# Nanobody substitutions against a CBS domain-containing protein

The target, a CBS domain-containing protein from Planctomycetota: MLEAKDIMTKQVVCIKKDTPIFEAIRLMADNNITGIPVVKDDRTLVGMLSEQDVLRLFHTYDDEKDRTVNDFMTQPAIHFEEHELLLDVCYCLRDNSIRRVPVTSNGKVTGVISRSDILKCIIKQAEKNNLQKAGKSK

The starting nanobody, numbered sequentially along its chain: EVQLVESGGGLVQAGESLRLSCAASGSTFDFYSAGWYRQPPGKQREGVAAIYDEELGDYAESVKGRFAISKANAKNTVYLQMNSLRPEDTAVYYCKVRFIIRPYWGQGTQVTVSS

Co-folded model of the target and the binder:
Amino acid sequence: MLEAKDIMTKQVVCIKKDTPIFEAIRLMADNNITGIPVVKDDRTLVGMLSEQDVLRLFHTYDDEKDRTVNDFMTQPAIHFEEHELLLDVCYCLRDNSIRRVPVTSNGKVTGVISRSDILKCIIKQAEKNNLQKAGKSK
Amino acid sequence: EVQLVESGGGLVQAGESLRLSCAASGSTFDFYSAGWYRQPPGKQREGVAAIYDEELGDYAESVKGRFAISKANAKNTVYLQMNSLRPEDTAVYYCKVRFIIRPYWGQGTQVTVSS
Repeated sequence: MLEAKDIMTKQVVCIKKDTPIFEAIRLMADNNITGIPVVKDDRTLVGMLSEQDVLRLFHTYDDEKDRTVNDFMTQPAIHFEEHELLLDVCYCLRDNSIRRVPVTSNGKVTGVISRSDILKCIIKQAEKNNLQKAGKSK
Repeated sequence: EVQLVESGGGLVQAGESLRLSCAASGSTFDFYSAGWYRQPPGKQREGVAAIYDEELGDYAESVKGRFAISKANAKNTVYLQMNSLRPEDTAVYYCKVRFIIRPYWGQGTQVTVSS
């Protein structure tokens, strides 16, 4: 059984709650990131900022330049521990319409899992099974 | 706030059966999923079985056909029926219950299978 840590992206861009919101938006756009974990200095998970959270800026007026990630982030963040089964993550992403979840160890962010990571894993498993069947037919 | 109490572990002979129970207290019946993990001596923790709402359980290849996970929502309890036990099933078994935001873990129960 595959675990969250087996497929997670380990190079995680994170931000802090006091980061100005437009700085966070620029970071998301420049890196093509749909969601960023919000952390403390020690990487303790505090929340999650998504594209959906930020799109609410169309409802706000000209005072948004003074706002921070703390004003928009989702809290608490749905997250997974490294040893949790990948199938738990798959159902969560499907059932909650979430694109990414942070993965933690002792409350600190060590990775993220996206729907793209899941799709890549499905392809690798299918390829592995085909190689095993071909080997058996010899 | 959520506490899990595991029971049913012990020492058995190879080929015998055990039933593990995991009772959740201080919570609702509406956990998202439940599972059993084990840590064999000198090895890392591994997934054994998981059950999701309204779906059949998923199992590690080494236990398929021998182990069955189930839940009793009225009792707020998750079970692992372990049949045809083998010495390699010897491990500390951990219950896990996942709510939407995060998981909760039991403290573990020892299962020892002698040849």

All structures and binding effects here are computed predictions, not measurements.

Mutant 1. With Tyr59→His + Ile101→Asn + Arg102→Gly, predicted affinity falls below that of the starting design. Ile101 in CDR3 lies against the target's Pro76 and Ile78 and makes a backbone-to-backbone hydrogen bond with His79. Polar Asn only grazes Pro76, and the binder's Tyr32 also loses its hydrogen bonds. Positions 59 and 102 make little contact, so the lost CDR3 grip is a plausible cause.

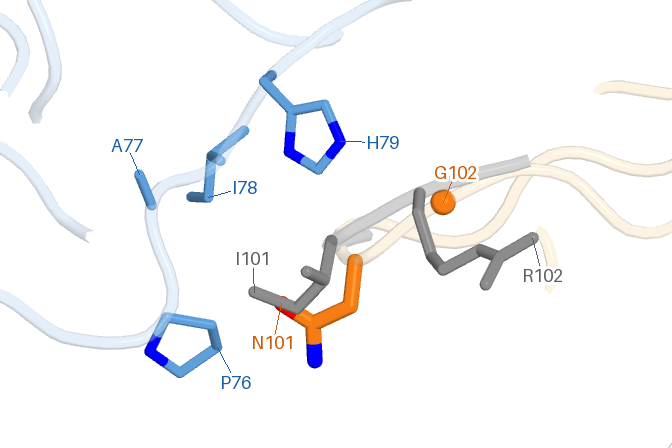
Ile101→Asn and Arg102→Gly near target Pro76, Ile78 and His79, with old side chains gray, new ones orange and target residues blue. Here and below, any dashes link polar atoms that lie close in one sampled model; a bond that most other predictions lack is treated as absent in the text.

Mutant 2. Asp58→Asn + Tyr59→Asn + Arg98→Lys + Ile101→Leu makes predicted binding far weaker. No reliable complex emerges, so the new contacts cannot be read. In the starting design, Arg98 in CDR3 bonds to the target's His79 backbone, rests on Phe80 and forms a salt bridge with Glu84. Changing it together with Ile101 may unsettle the loop.

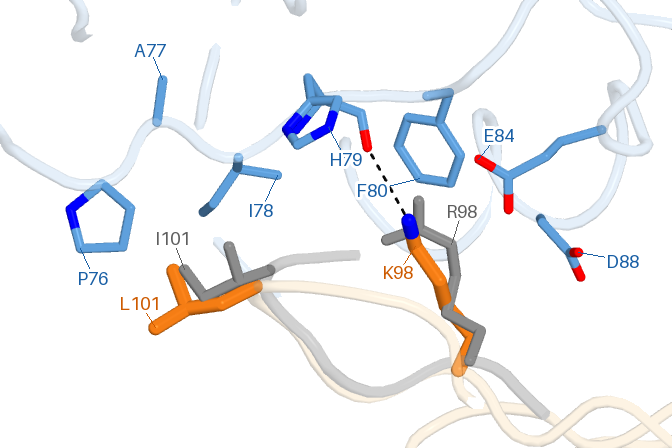
Arg98→Lys and Ile101→Leu beside target Pro76, Ile78, His79, Phe80 and Glu84.

Mutant 3. Asp58→Ala raises predicted affinity and becomes the best design so far. This CDR2 aspartate sits against the target's hydrophobic Met1 and Leu87, which Ala only brushes. The gain probably comes from removing a charge that is costly to shield from water.

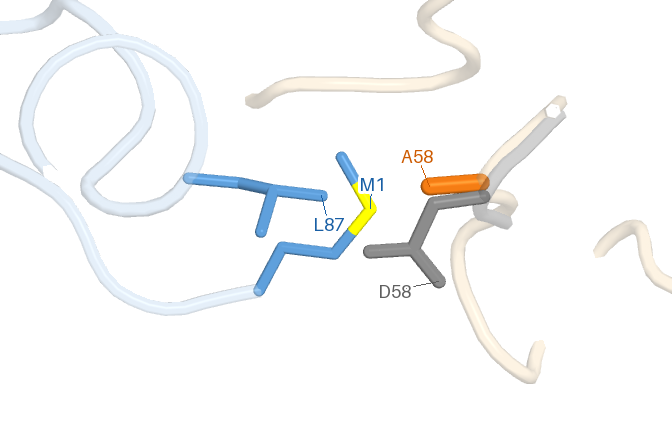
Asp58→Ala beside target Met1 and Leu87.

Mutant 4. Ser33→Ala + Ala50→Phe + Tyr52→Arg + Tyr59→Lys is inferior by the score to mutant 3. Phe50 reaches the target's Met1 and Leu85, and Arg52 forms a salt bridge with Asp88. However, the hydrogen bonds from Ser33 and Tyr52 to that aspartate disappear, and the binder's Tyr32 loses its hold on target Tyr91 and Cys92. These losses may outweigh the additions.

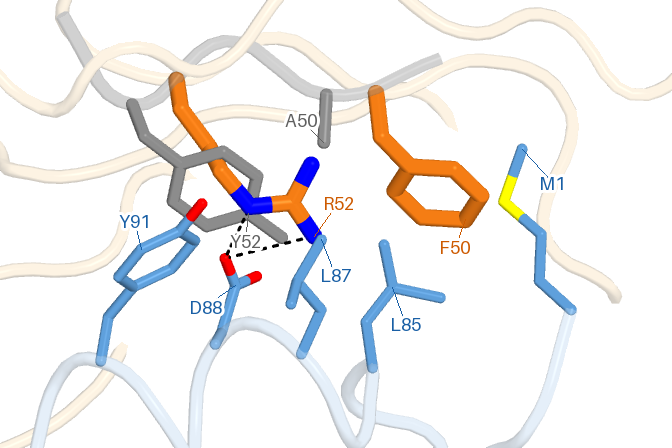
Tyr52→Arg and Ala50→Phe near target Met1, Leu85, Leu87, Asp88 and Tyr91.

Mutant 5. For Tyr32→Asn + Ser33→Gln + Arg98→Met, predicted affinity falls sharply, and the model cannot place the binder with confidence. The substitutions affect CDR1's contacts with target Asp88, Tyr91, Cys92 and Asp95, and uncharged Met cannot reproduce Arg98's salt bridge with target Glu84. Either disruption could matter.

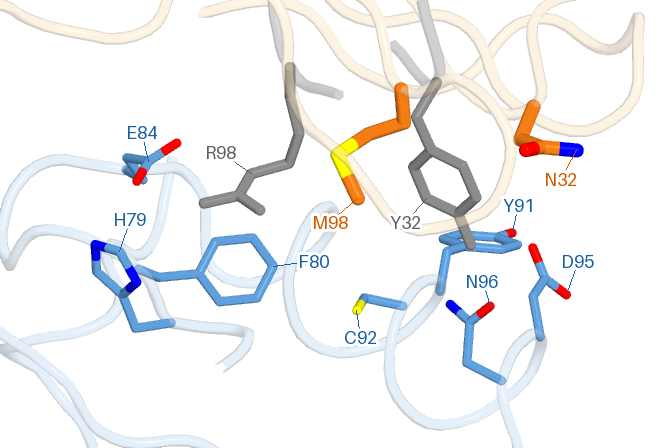
Tyr32→Asn and Arg98→Met near target His79, Phe80, Glu84, Tyr91 and Asp95.

Mutant 6. Tyr32→Gln + Phe99→Asn + Ile100→Val gives stronger predicted binding, and all three are carried forward. Gln32 gives up tyrosine's hydrogen bonds to target Tyr91 and Asp95 and touches the helix only lightly. Val100 keeps target Ile78 but leaves Asn96, while position 99 has no lasting contact before or after. These thinner contacts do not explain the gain, but they show that Tyr32 is replaceable.

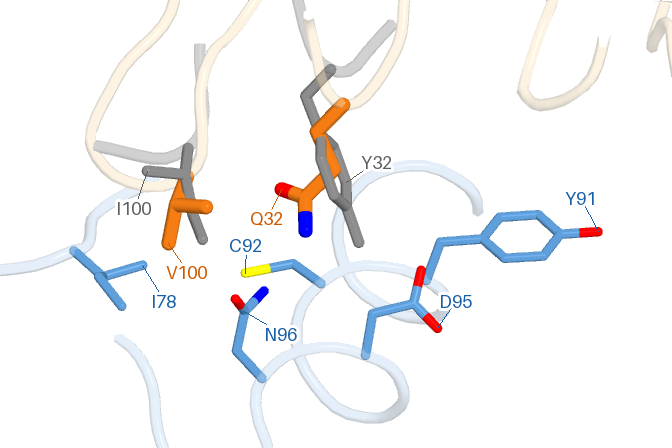
Tyr32→Gln and Ile100→Val near target Ile78, Tyr91, Cys92, Asp95 and Asn96.

Mutant 7. Leu56→Phe leaves predicted affinity essentially unchanged, so mutant 6 remains the best design so far. Both side chains lie against the target's Tyr91, and an aromatic ring at this CDR2 position apparently offers no advantage alone.

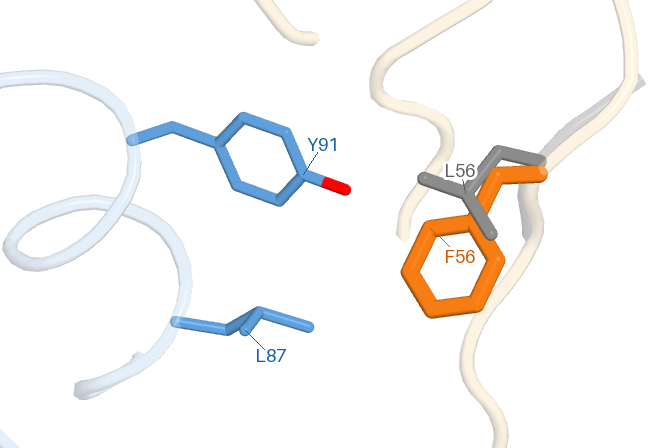
Leu56→Phe beside target Leu87 and Tyr91.

Mutant 8. Predicted binding is weaker with Gln32→Arg + Ser33→Gly + Ala50→Pro. Arg32 gains a salt bridge with the target's Asp95 but also approaches its positively charged Arg94, which may offset the benefit. Pro50 settles against target Met1 and Leu85 while the binder's Ala60 loses Met1. Glycine and proline could also alter the backbone's shape.

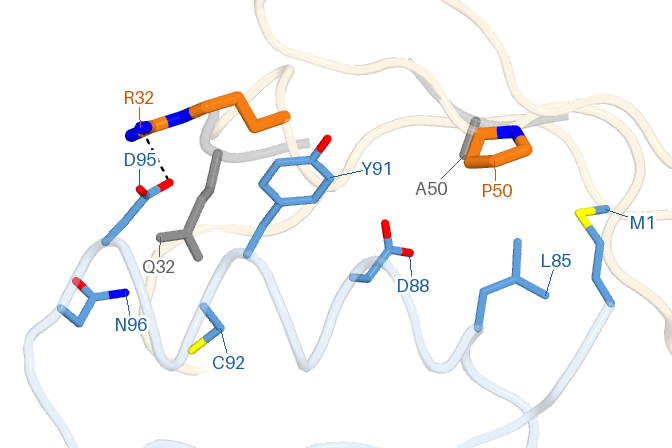
Gln32→Arg and Ala50→Pro near target Met1, Leu85, Tyr91 and Asp95.

Mutant 9. Gln32→Glu + Tyr52→Leu + Pro103→Ala scores about level with mutant 6 and is not kept. Glu32 puts a negative charge near the target's Asp95, and Ala103 loosens contact with target Glu81 and Glu84. Leu52 still covers target Leu87, Asp88 and Tyr91 without tyrosine's hydrogen bonds, while the binder's Ser33 regains its bond to Asp88. Nonpolar coverage may therefore be much of what position 52 supplies.

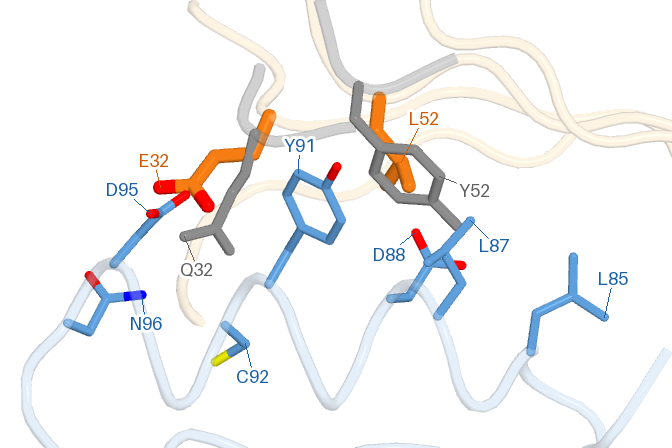
Tyr52→Leu and Gln32→Glu near target Leu87, Asp88, Tyr91 and Asp95.

Mutant 10. With Ala34→Val + Glu55→Asp + Leu56→Phe + Pro103→Ala, predicted affinity rises, making this the best design so far. Positions 34 and 55 make no stable contact, Phe56 only skims target Tyr91, and Ala103 draws back from target Glu81 and Glu84. New hydrogen bonds appear elsewhere, from the binder's Ser33 and Tyr37 to target Asp88 and from its Gln44 to target Lys5. The binder may be seated better, though no single substitution can take the credit.

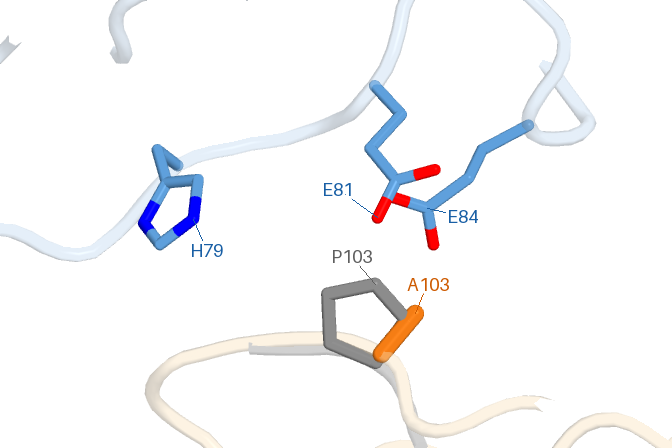
Pro103→Ala near target His79, Glu81 and Glu84.

Mutant 11. Gln32→Ile + Asp53→Tyr + Glu54→Asp + Arg102→Gly is inferior by the score to mutant 10. Ile32, Tyr53 and Asp54 all add contact with the target's Tyr91, and Tyr53 trades a salt bridge with target Arg94 for hydrogen bonds to Arg94 and Asp95. Meanwhile, the binder's Ile101 loses target Pro76 and His79, and its Tyr37 loses the bond to Asp88. Extra helix contact seems not to repay these losses.

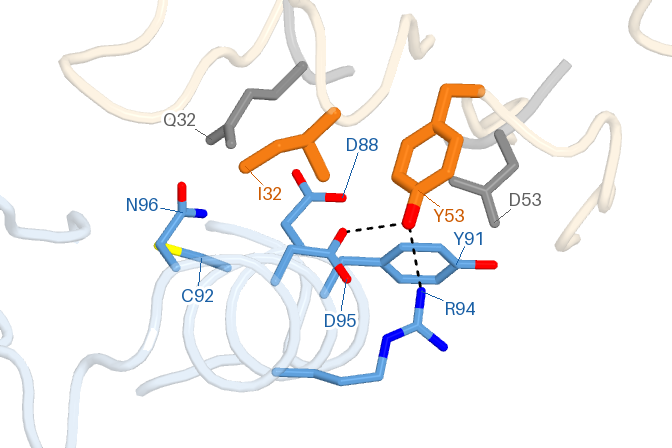
Asp53→Tyr and Gln32→Ile near target Tyr91, Cys92, Arg94 and Asp95.

Mutant 12. Tyr59→Phe + Arg98→His + Ile101→Val + Arg102→Tyr makes predicted binding much weaker. His98 keeps target His79 and Phe80 but loses the Glu84 salt bridge, and Val101 loses the backbone bond to His79. Framework residues Tyr37, Gln44 and Trp105 also shed hydrogen bonds. Tyr102's new contact with target Pro76 and His79 appears to be poor compensation.

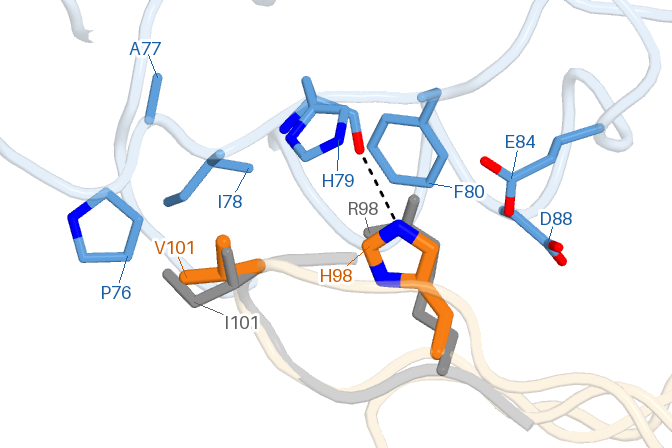
Ile101→Val and Arg98→His beside target Pro76, His79, Phe80 and Glu84.

Mutant 13. Predicted affinity falls steeply with Tyr52→Lys + Phe56→Met + Val100→Ser + Ile101→Met. Lys52 abandons target Leu87 and Asp88 for a salt bridge with Asp95, close to the like-charged Arg94. Met56 slips off target Tyr91, and polar Ser100 scarcely reaches target Ile78. Met101 keeps the backbone bond and broadens its contact, so lost nonpolar coverage at the other positions is a likelier explanation.

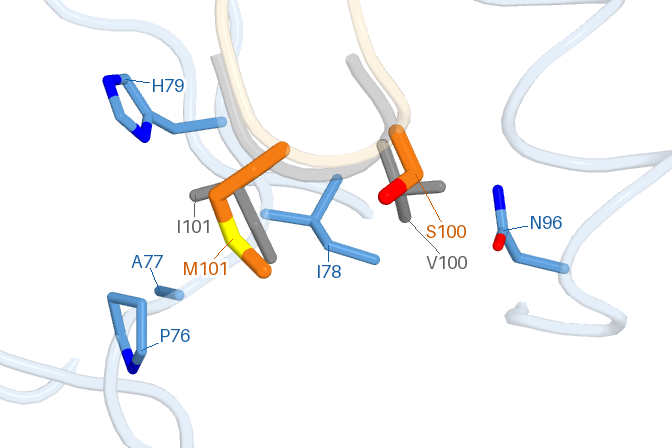
Ile101→Met and Val100→Ser beside target Pro76, Ala77, Ile78 and His79.

Mutant 14. Arg98→Lys + Ile101→Met + Arg102→Asp is far inferior by the score. Lys98 reproduces arginine's contacts, but Met101 lacks the backbone bond to target His79, and the binder's Trp105 loses its bond to target Glu81. Asp102 makes no lasting contact, though its negative charge may suit this acidic region poorly.

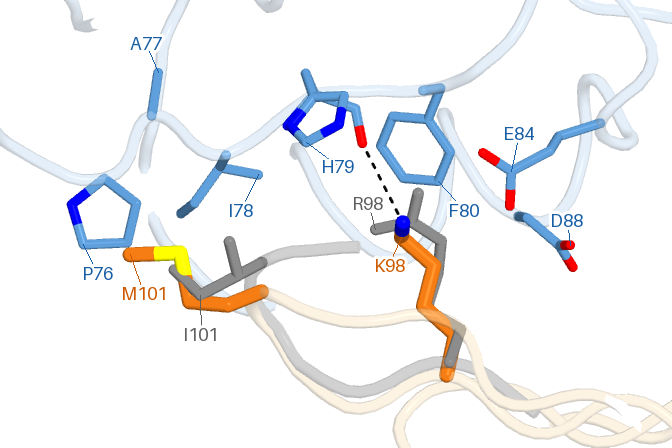
Arg98→Lys and Ile101→Met beside target Pro76, Ile78, His79, Phe80 and Glu84.

Mutant 15. With Ser33→Thr + Ala58→Asn + Lys96→His + Arg98→Lys, predicted binding is far weaker. Lys96 forms salt bridges with target Glu84 and Asp88, whereas His offers only a hydrogen bond to Glu84. Thr33 touches Asp88 without bonding, and Asn58 puts a polar group against target Leu87. Lys98 again keeps its contacts while the binder's Ile101 and Trp105 lose their hydrogen bonds, hinting that arginine helps position its neighbors.

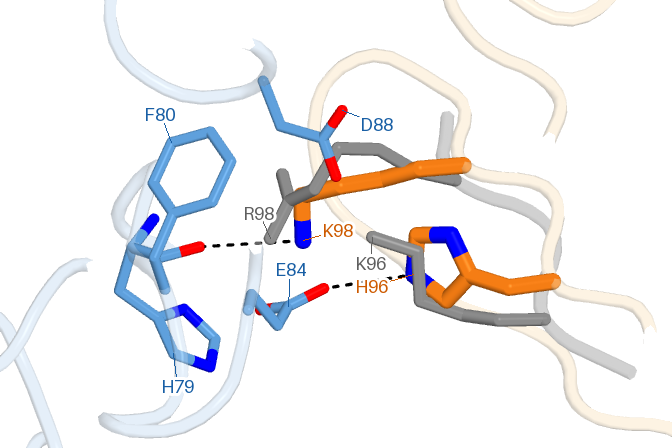
Arg98→Lys and Lys96→His near target His79, Phe80, Glu84 and Asp88.

Mutant 10 is the best design overall, with a confidently modelled interface and far stronger predicted binding than the start. It carries Tyr32→Gln + Ala34→Val + Glu55→Asp + Leu56→Phe + Asp58→Ala + Phe99→Asn + Ile100→Val + Pro103→Ala.

Its sequence: EVQLVESGGGLVQAGESLRLSCAASGSTFDFQSVGWYRQPPGKQREGVAAIYDEDFGAYAESVKGRFAISKANAKNTVYLQMNSLRPEDTAVYYCKVRNVIRAYWGQGTQVTVSS

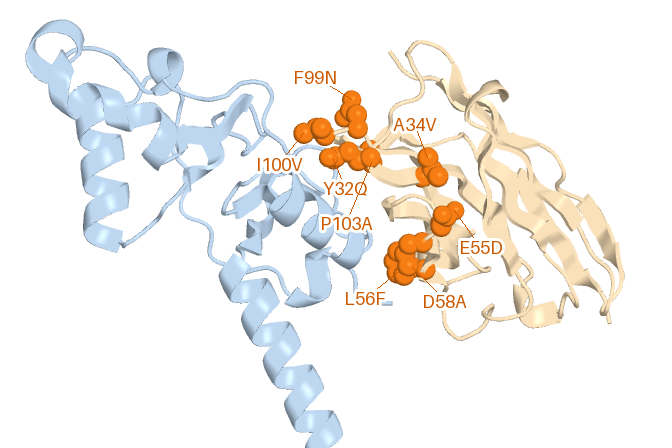
The final complex, with the target pale blue, the binder pale orange and side chains that differ from the start as orange spheres.

The predictions favor a binder that meets the target's Glu84 and Asp88 with positive charge from Lys96 and Arg98, supported by hydrogen bonds to Asp88 from Ser33, Tyr37 and Tyr52. They favor nonpolar Val100 and Ile101 against target Ile78 and Pro76, with the backbone bond to His79 intact. Binder position 52 suits a sizeable uncharged side chain over target Leu87 and Tyr91, and position 58 suits alanine over aspartate. Around the edge, the binder's Asp53, Gln44 and Trp105 pair with target Arg94, Lys5 and Glu81, respectively.

The predictions discourage replacing the binder's Arg98 or Ile101, even conservatively, although neither is ever changed alone. They also discourage positive side chains at binder positions 32 and 52, and adding contacts at the expense of CDR3's hold on the target loop around His79.